Student: The target is a CheW-like domain-containing protein from Nitrospirota: MDEDTRFLILSLDGDSYALPISRLQEITVPRDIHKDDGLSTLFEGAVEYRGRPIPVLNPKKVLNLAGKPGGVLLVVKGAKGPLGVLADEVREIIESNQKPAPVPAGVMDRGIRVFRGLIRHKGELILLLNEDGLVQ

The starting minibinder is: MSEEMIKELLEVFSEFFEEVKDLGFSEEEKKRLKKLSVKEVEELMKKKEKSVGKVDFSKEGVIILGIIAFRKVITKAMQ

The two are predicted to dock like this:
């Protein structure tokens, strides 16, 4: 938990976001996403992952961003098992010596759980995504 | 966007500023951040709302988009 110093930098609608590497299981191409009426509209459907269907989340719908679903599939450890997360691009993997700034208590009091914090990298302030909060 | 929602966003921006100001900003960067106007963030918010178009924004959705816009304003001010 406190040892997350490596982050995957990804893009959504032209902006950078980050996920902890410790939560990342695979980076691949979304293939054969099949519709699943049991999933909310935040999901594009499901894909086969290691012999089981996993849900594929479109973060742009969660974050109210524009554009088509991303063409990179990130398989992450979710609270309820593996979760597919679509990104436009994977940009780099970084190591940060700086502890992320926390999400303000007032944001969490408003029920907003989609971000985990913020980091500074190469003069850019990057929002850390909370993969478990994206599916709330 | 209603005046009540603008007030909500201003509170959220102030809280975020308090959390990010200690991320190793130089004194020059802190000076630039103090000169940021609420109008600049509001204008970026409105541009994002227009580009997304048809989305019916909940209160939480507007705040999320505002946080994304705030991050962009801060990043630009650092450059």

All structures here are predicted, and the binding outcomes are computed from them rather than measured.

In the binder's first helix, E8 lies against target R110 and forms a salt bridge with it. What happens to binding in the E8W variant?

Tutor: It is predicted to go down. Tryptophan still touches R110 but cannot pair with its charge, and binder E11, V12 and E15 lose their contacts with that arginine too. The bulky ring probably disturbs the acidic cluster around it.

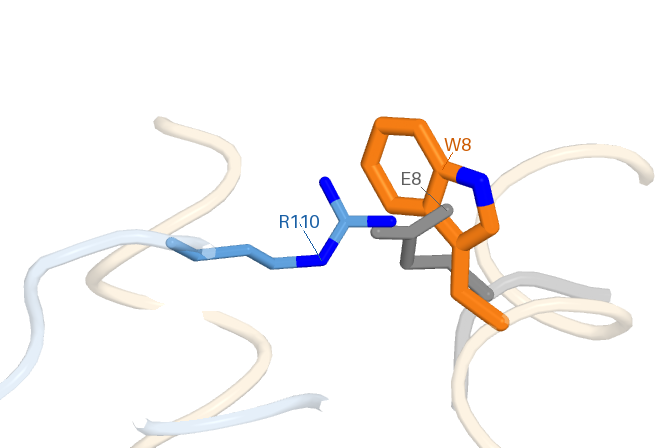
E8W beside target R110, with the old side chain gray, the new one orange and the target blue. The close-ups each come from a single predicted structure, whose polar contacts are dashed; some don't hold up in repeat predictions, and the text doesn't count them.

Student: Binder E11 and E15 also pair with target R110, and E15 touches target P104 and hydrogen-bonds to the G106 backbone. Would E11K with E15V help or hurt?

Tutor: Hurt, the predictions say. K11 finds no steady partner, and V15 keeps only P104. Removing two acids and adding a positive charge near an arginine is a plausible cause, though the replacements aren't tested separately.

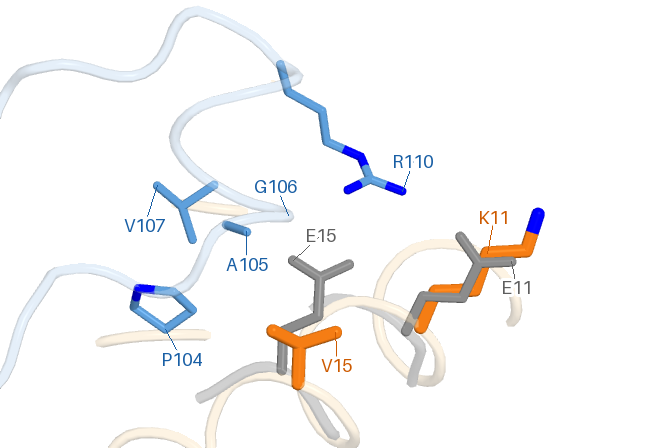
E11K and E15V with target P104, G106 and R110.

Student: In the binder's fourth helix, R71 forms salt bridges with target D15 and E124, hydrogen-bonds to the L125 backbone and touches L125 and L127. Does R71I strengthen binding?

Tutor: Yes, predicted binding is much stronger, and this variant becomes the reference, the design that further replacements build on. I71 gives up the polar bonds and nestles among target L118, L125 and L127. Binder F25 and V52 gain target L125 and A66 respectively, while binder M78 leaves target G123. This leucine patch seems to prefer a compact hydrophobic group to a charge that is costly to bury.

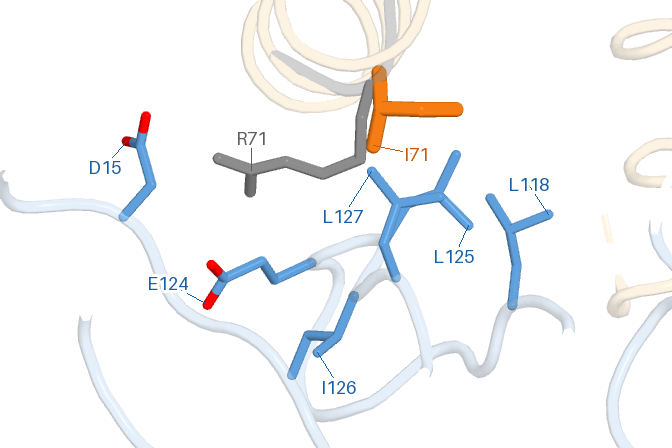
R71I among target D15, L118, E124, L125 and L127.

Student: Binder E15 meets target P104, G106 and R110, and binder E19, a helical turn along, rests on target P102 and P104. Does E15F with E19A make this a weaker binder?

Tutor: No, predicted binding is essentially unchanged, so the reference stays. F15 touches P104 and G106 without the polar bonds, A19 keeps only P104, and binder I67 loses target V107. Either these contacts matter little or the changes offset each other.

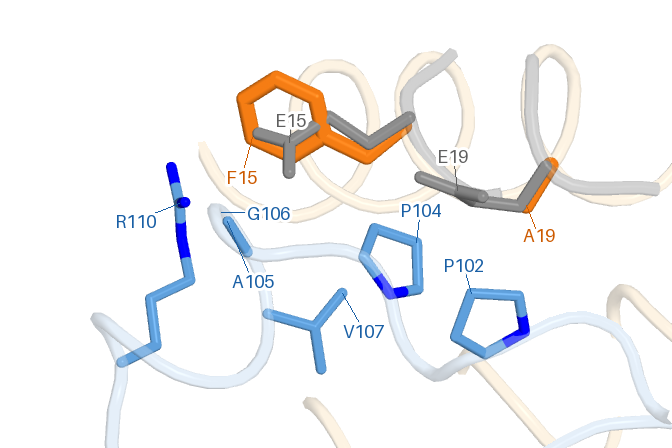
E15F and E19A with target P102, P104, G106 and R110.

Student: K48, in the binder's third helix, forms a salt bridge with target D15. Summarise the binding consequence of K48N.

Tutor: Reduced binding is predicted. The shorter, neutral asparagine makes no lasting target contact, which suggests that the charge pair is useful.

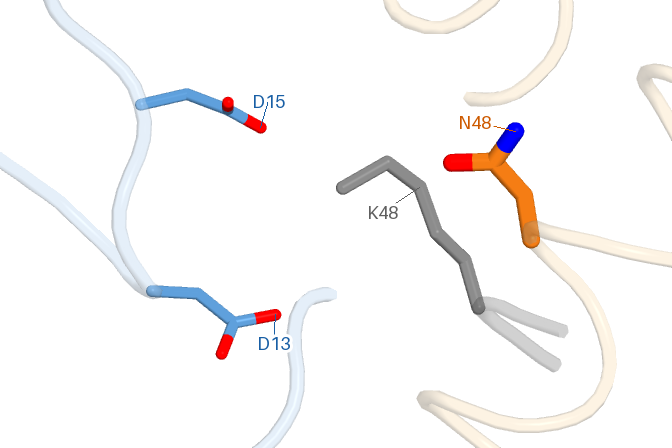
K48N near target D13 and D15.

Student: E29, in the binder's second helix, pairs with target R120. What happens to binding with E29L?

Tutor: It is expected to drop. Leucine has no steady partner. Binder G24 and F25 also lose R120 and binder L23 loses target A101, although binder M78 now reaches R120. The salt bridge may hold that arginine where the binder's loop can meet it.

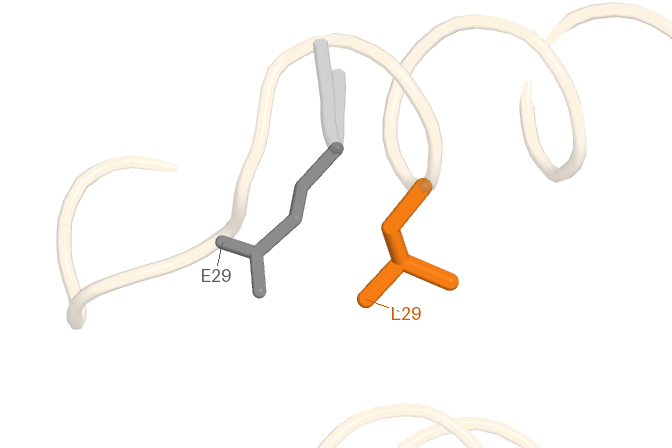
E29L, with the old binder laid onto the new pose and no target residue close enough to draw.

Student: Binder E19 rests on target P102 and P104. Would E19Y help or hurt the interaction?

Tutor: It is predicted to hurt, although tyrosine touches both prolines. Target L118 trades binder F16 for L23, and L23 loses its backbone hydrogen bond to target R120. Accommodating the ring may shift the neighbouring loop.

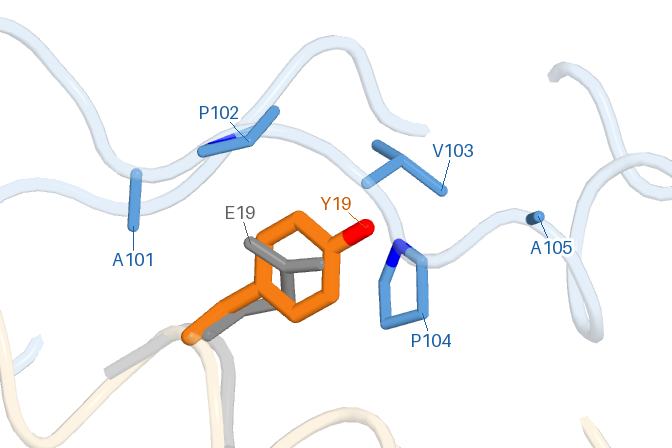
E19Y beside target P102 and P104.

Student: F16, in the binder's first helix, contacts target P104, V107 and L118, while L44, in its third, has no steady target contact. Does F16L with L44E strengthen binding?

Tutor: Yes, modelled binding strengthens, and both replacements join R71I in the reference. L16 touches only P104, E44 stays off the target, and binder E15 loses its salt bridge to target R110. The contacts don't explain the gain, and neither replacement can be credited alone.

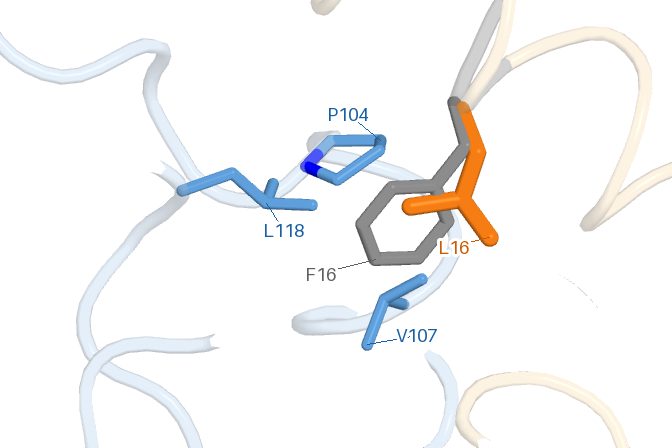
F16L with target P104, V107 and L118.

Student: In the binder's fourth helix, I64 sits among target L63, I112, V114 and F115, and binder K72 pairs with target D15. Does I64L with K72Y weaken binding?

Tutor: Yes, predicted binding is far weaker, and the binder can't be placed reliably enough to read its contacts. A changed shape in the hydrophobic pocket, the loss of the lysine's charge, or both could be responsible.

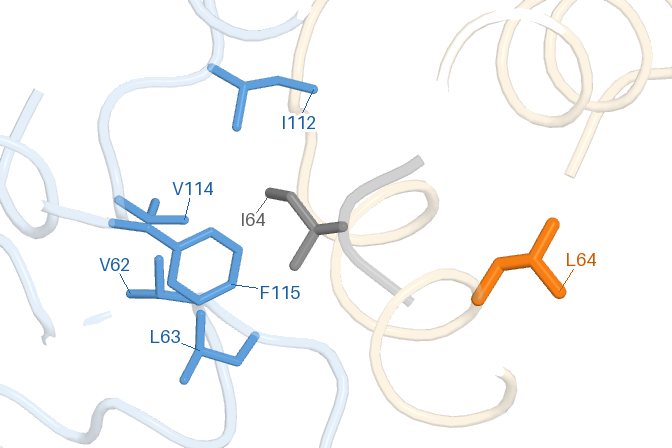
I64L, laid onto the reference's pose, with target L63, I112, V114 and F115.

Student: On the same binder helix, E60 and I63 both lean on target I112. What is the consequence of E60N with I63F?

Tutor: Lower predicted binding. Both still touch I112, and F63 adds target R110, but binder I64 loses I112. Target N64 also exchanges binder F57 for V52 and the D56 backbone. The pair may alter how the helix sits against the pocket.

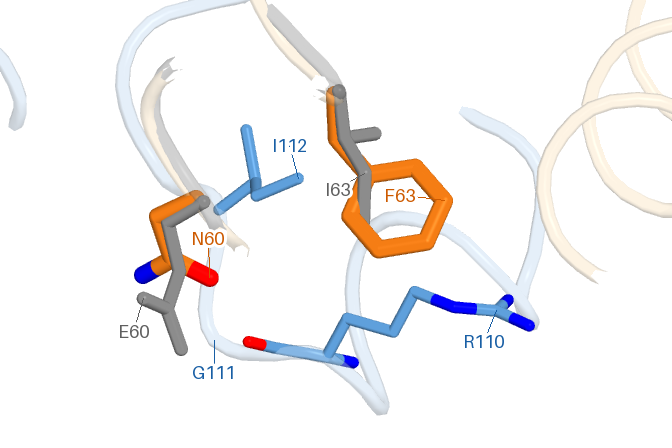
E60N and I63F near target R110 and I112.

Student: L10, in the binder's first helix, has no stable contact with the target. What happens to binding with L10K?

Tutor: It is predicted to stay put, and the reference is kept. Lysine makes no steady contact either, so the position probably faces away from the interface.

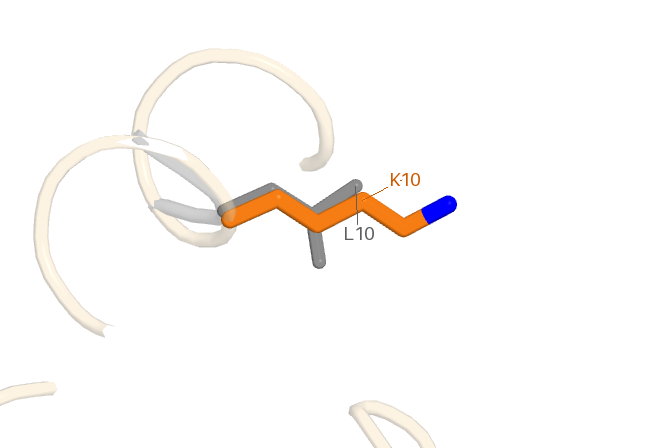
L10K, with no target residue near enough to show.

Student: Binder K48 pairs with target D15, and F57, in a binder loop, lies against target N64. Would K48Y with F57Y help or hurt?

Tutor: Hurt, by the computed result. Y48 hydrogen-bonds to D15 and touches target L65, while Y57 loses its hold on the target. A neutral hydrogen bond may be a poor substitute for the salt bridge, in line with K48N, but F57Y could contribute too.

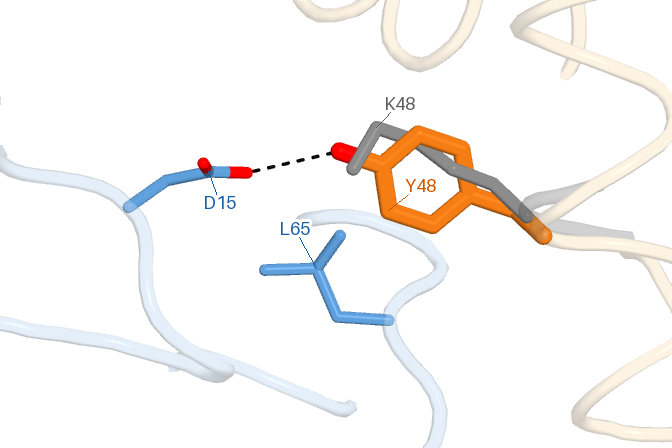
K48Y with target D15 and L65.

Student: Binder E15 now touches target P104 and hydrogen-bonds to the G106 backbone. Does E15Q strengthen binding?

Tutor: No, predicted binding stays about the same, so E15 remains. Glutamine preserves both interactions, which apparently need no negative charge.

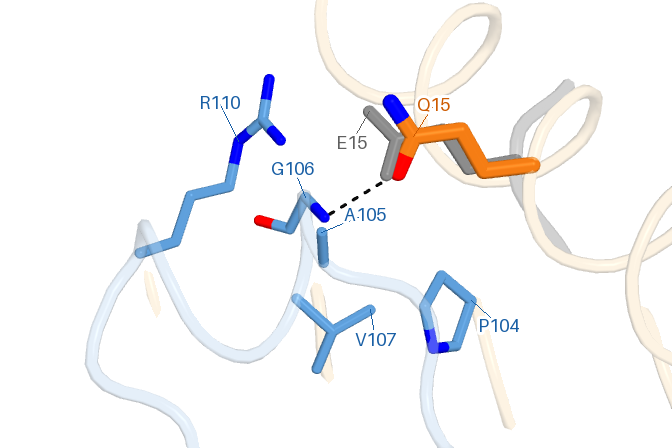
E15Q beside target P104 and G106.

Student: Binder I64 occupies the pocket of target L63, I112, V114 and F115. Does I64V make this a weaker binder?

Tutor: No, binding is expected to be much the same, and the reference keeps I64. Valine loses V114 but holds the rest. Like isoleucine, it branches close to the backbone, which may preserve the fit.

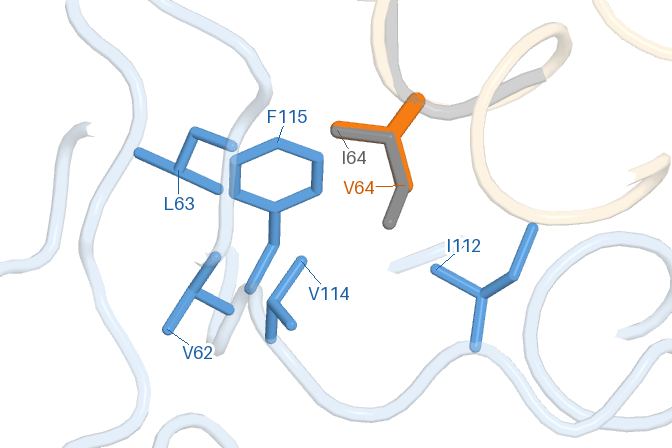
I64V among target L63, I112, V114 and F115.

Student: Binder E19 touches target P102 and P104, and binder I71 sits on target L118, L125 and L127. Summarise the effect of E19I with I71F.

Tutor: Reduced binding, as modelled. I19 keeps only P104, while F71 retains the leucines. Binder V20 loses target L118, and binder L23 no longer lies against target A101 and R120. The larger ring might push its neighbours away, though E19I could also disturb them.

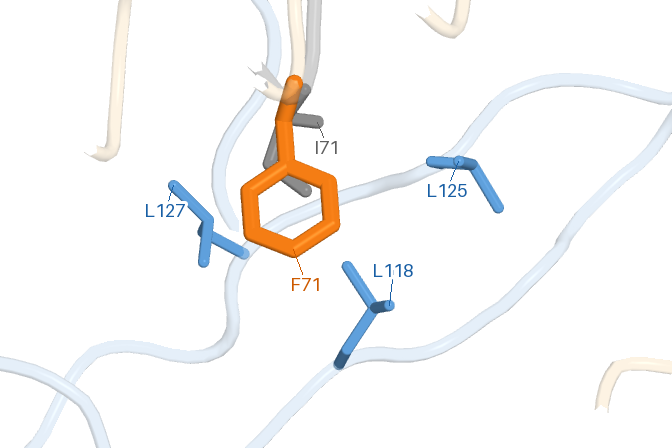
I71F against target L118, L125 and L127.

Student: Binder T75, in the fourth helix, touches target E124 and hydrogen-bonds to the L125 backbone. What happens when T75K is combined with I64W in the hydrophobic pocket?

Tutor: Predicted binding falls sharply. W64 touches the same pocket residues, K75 gains a salt bridge to E124 but loses the backbone bond, and binder I63 gains target R110. Tryptophan may be too large to sit well, or threonine's bond may be important. This variant can't separate the two.

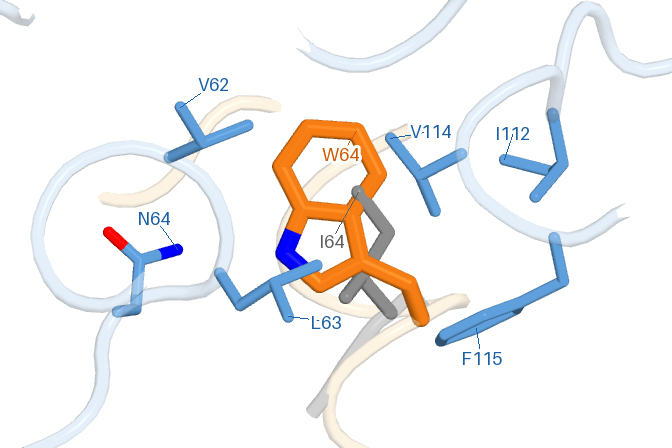
I64W with target L63, I112, V114 and F115.

Student: Binder loop residue L23 touches target A101 and R120, and its backbone hydrogen-bonds to R120. Binder E19 lies on target P102 and P104. Would E19D with L23V help or hurt?

Tutor: Hurt badly, according to the predictions. D19 keeps only P104, and V23 touches R120 without the hydrogen bond or A101. Both side chains are shorter, so together they may fail to reach across this edge of the site.

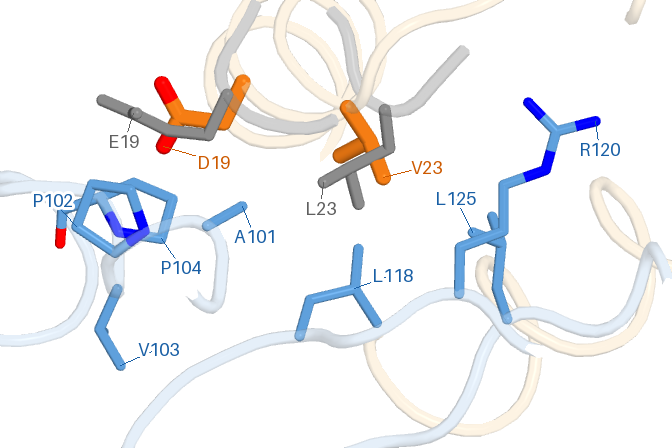
E19D and L23V with target A101, P102, P104 and R120.

Student: L16, in the binder's first helix, touches only target P104. Does L16M strengthen binding?

Tutor: No, computed binding stays about the same, and the reference keeps L16. Methionine holds P104 and also reaches target L118. Both residues are hydrophobic and similar in size, so they probably fill this space about equally well.

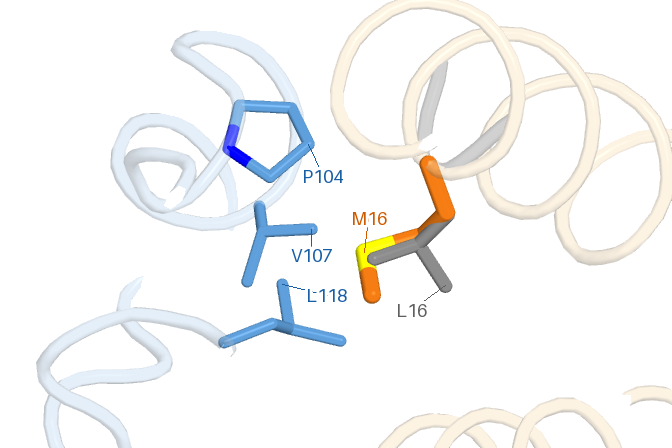
L16M beside target P104, V107 and L118.

Student: Binder L23 meets target A101 and R120, while G61, in the binder's fourth helix, makes a backbone hydrogen bond to target N64. Does L23A with G61Q make this a weaker binder?

Tutor: Yes, predicted binding gets far weaker, and no dependable arrangement of the complex emerges. Alanine removes most of the leucine's hydrophobic surface, and glutamine may obstruct a close approach that glycine allows. Either could account for the loss.

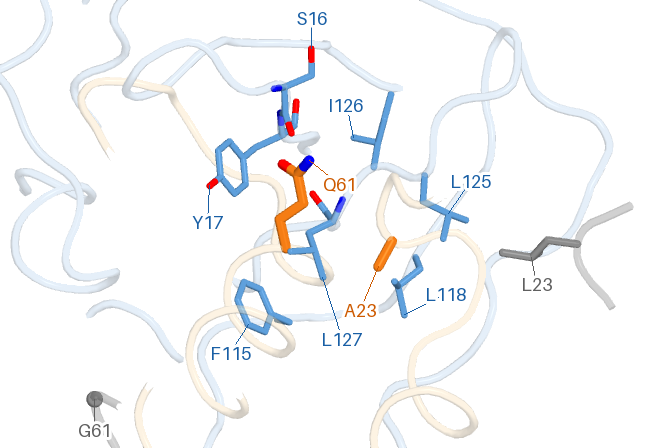
L23A and G61Q, laid onto the reference's pose, with target Y17, F115, L118, L125 and L127.

Student: Which design comes out best overall?

Tutor: The one carrying R71I, F16L and L44E, which is predicted to bind far better than the start and has a confidently modelled interface. Its sequence is: MSEEMIKELLEVFSELFEEVKDLGFSEEEKKRLKKLSVKEVEEEMKKKEKSVGKVDFSKEGVIILGIIAFIKVITKAMQ

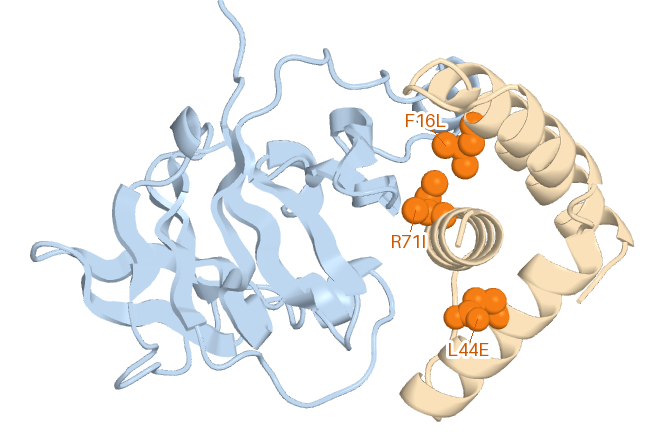
The whole final complex, with the target pale blue, the binder pale orange and the side chains from F16L, L44E and R71I as orange spheres.

Student: What does this target want from a binder?

Tutor: The predictions favor medium-sized hydrophobic side chains along the binder's fourth helix. The clearest case is isoleucine rather than arginine at binder position 71, against target L118, L125 and L127. Binder position 64 accepts isoleucine or valine in the pocket around target L63, I112 and F115. Binder I67 and I68 extend that surface, though neither is varied.

Around this core, they favor complementary charges: binder E29 with target R120, binder K48 with target D15, and binder E8, probably along with E11, with target R110. Leucine or methionine suits binder position 16, and positions 10 and 15 tolerate some change. Binder L23, G61, K72 and T75 look worth keeping, though that evidence comes only from paired replacements.

The predictions argue against giving up those outer charge pairs, shortening binder L23, or crowding the interface with aromatic rings. Variants with a ring at binder position 8, 19, 63, 64 or 71 all lose predicted binding, though only those at 8 and 19 test the ring alone.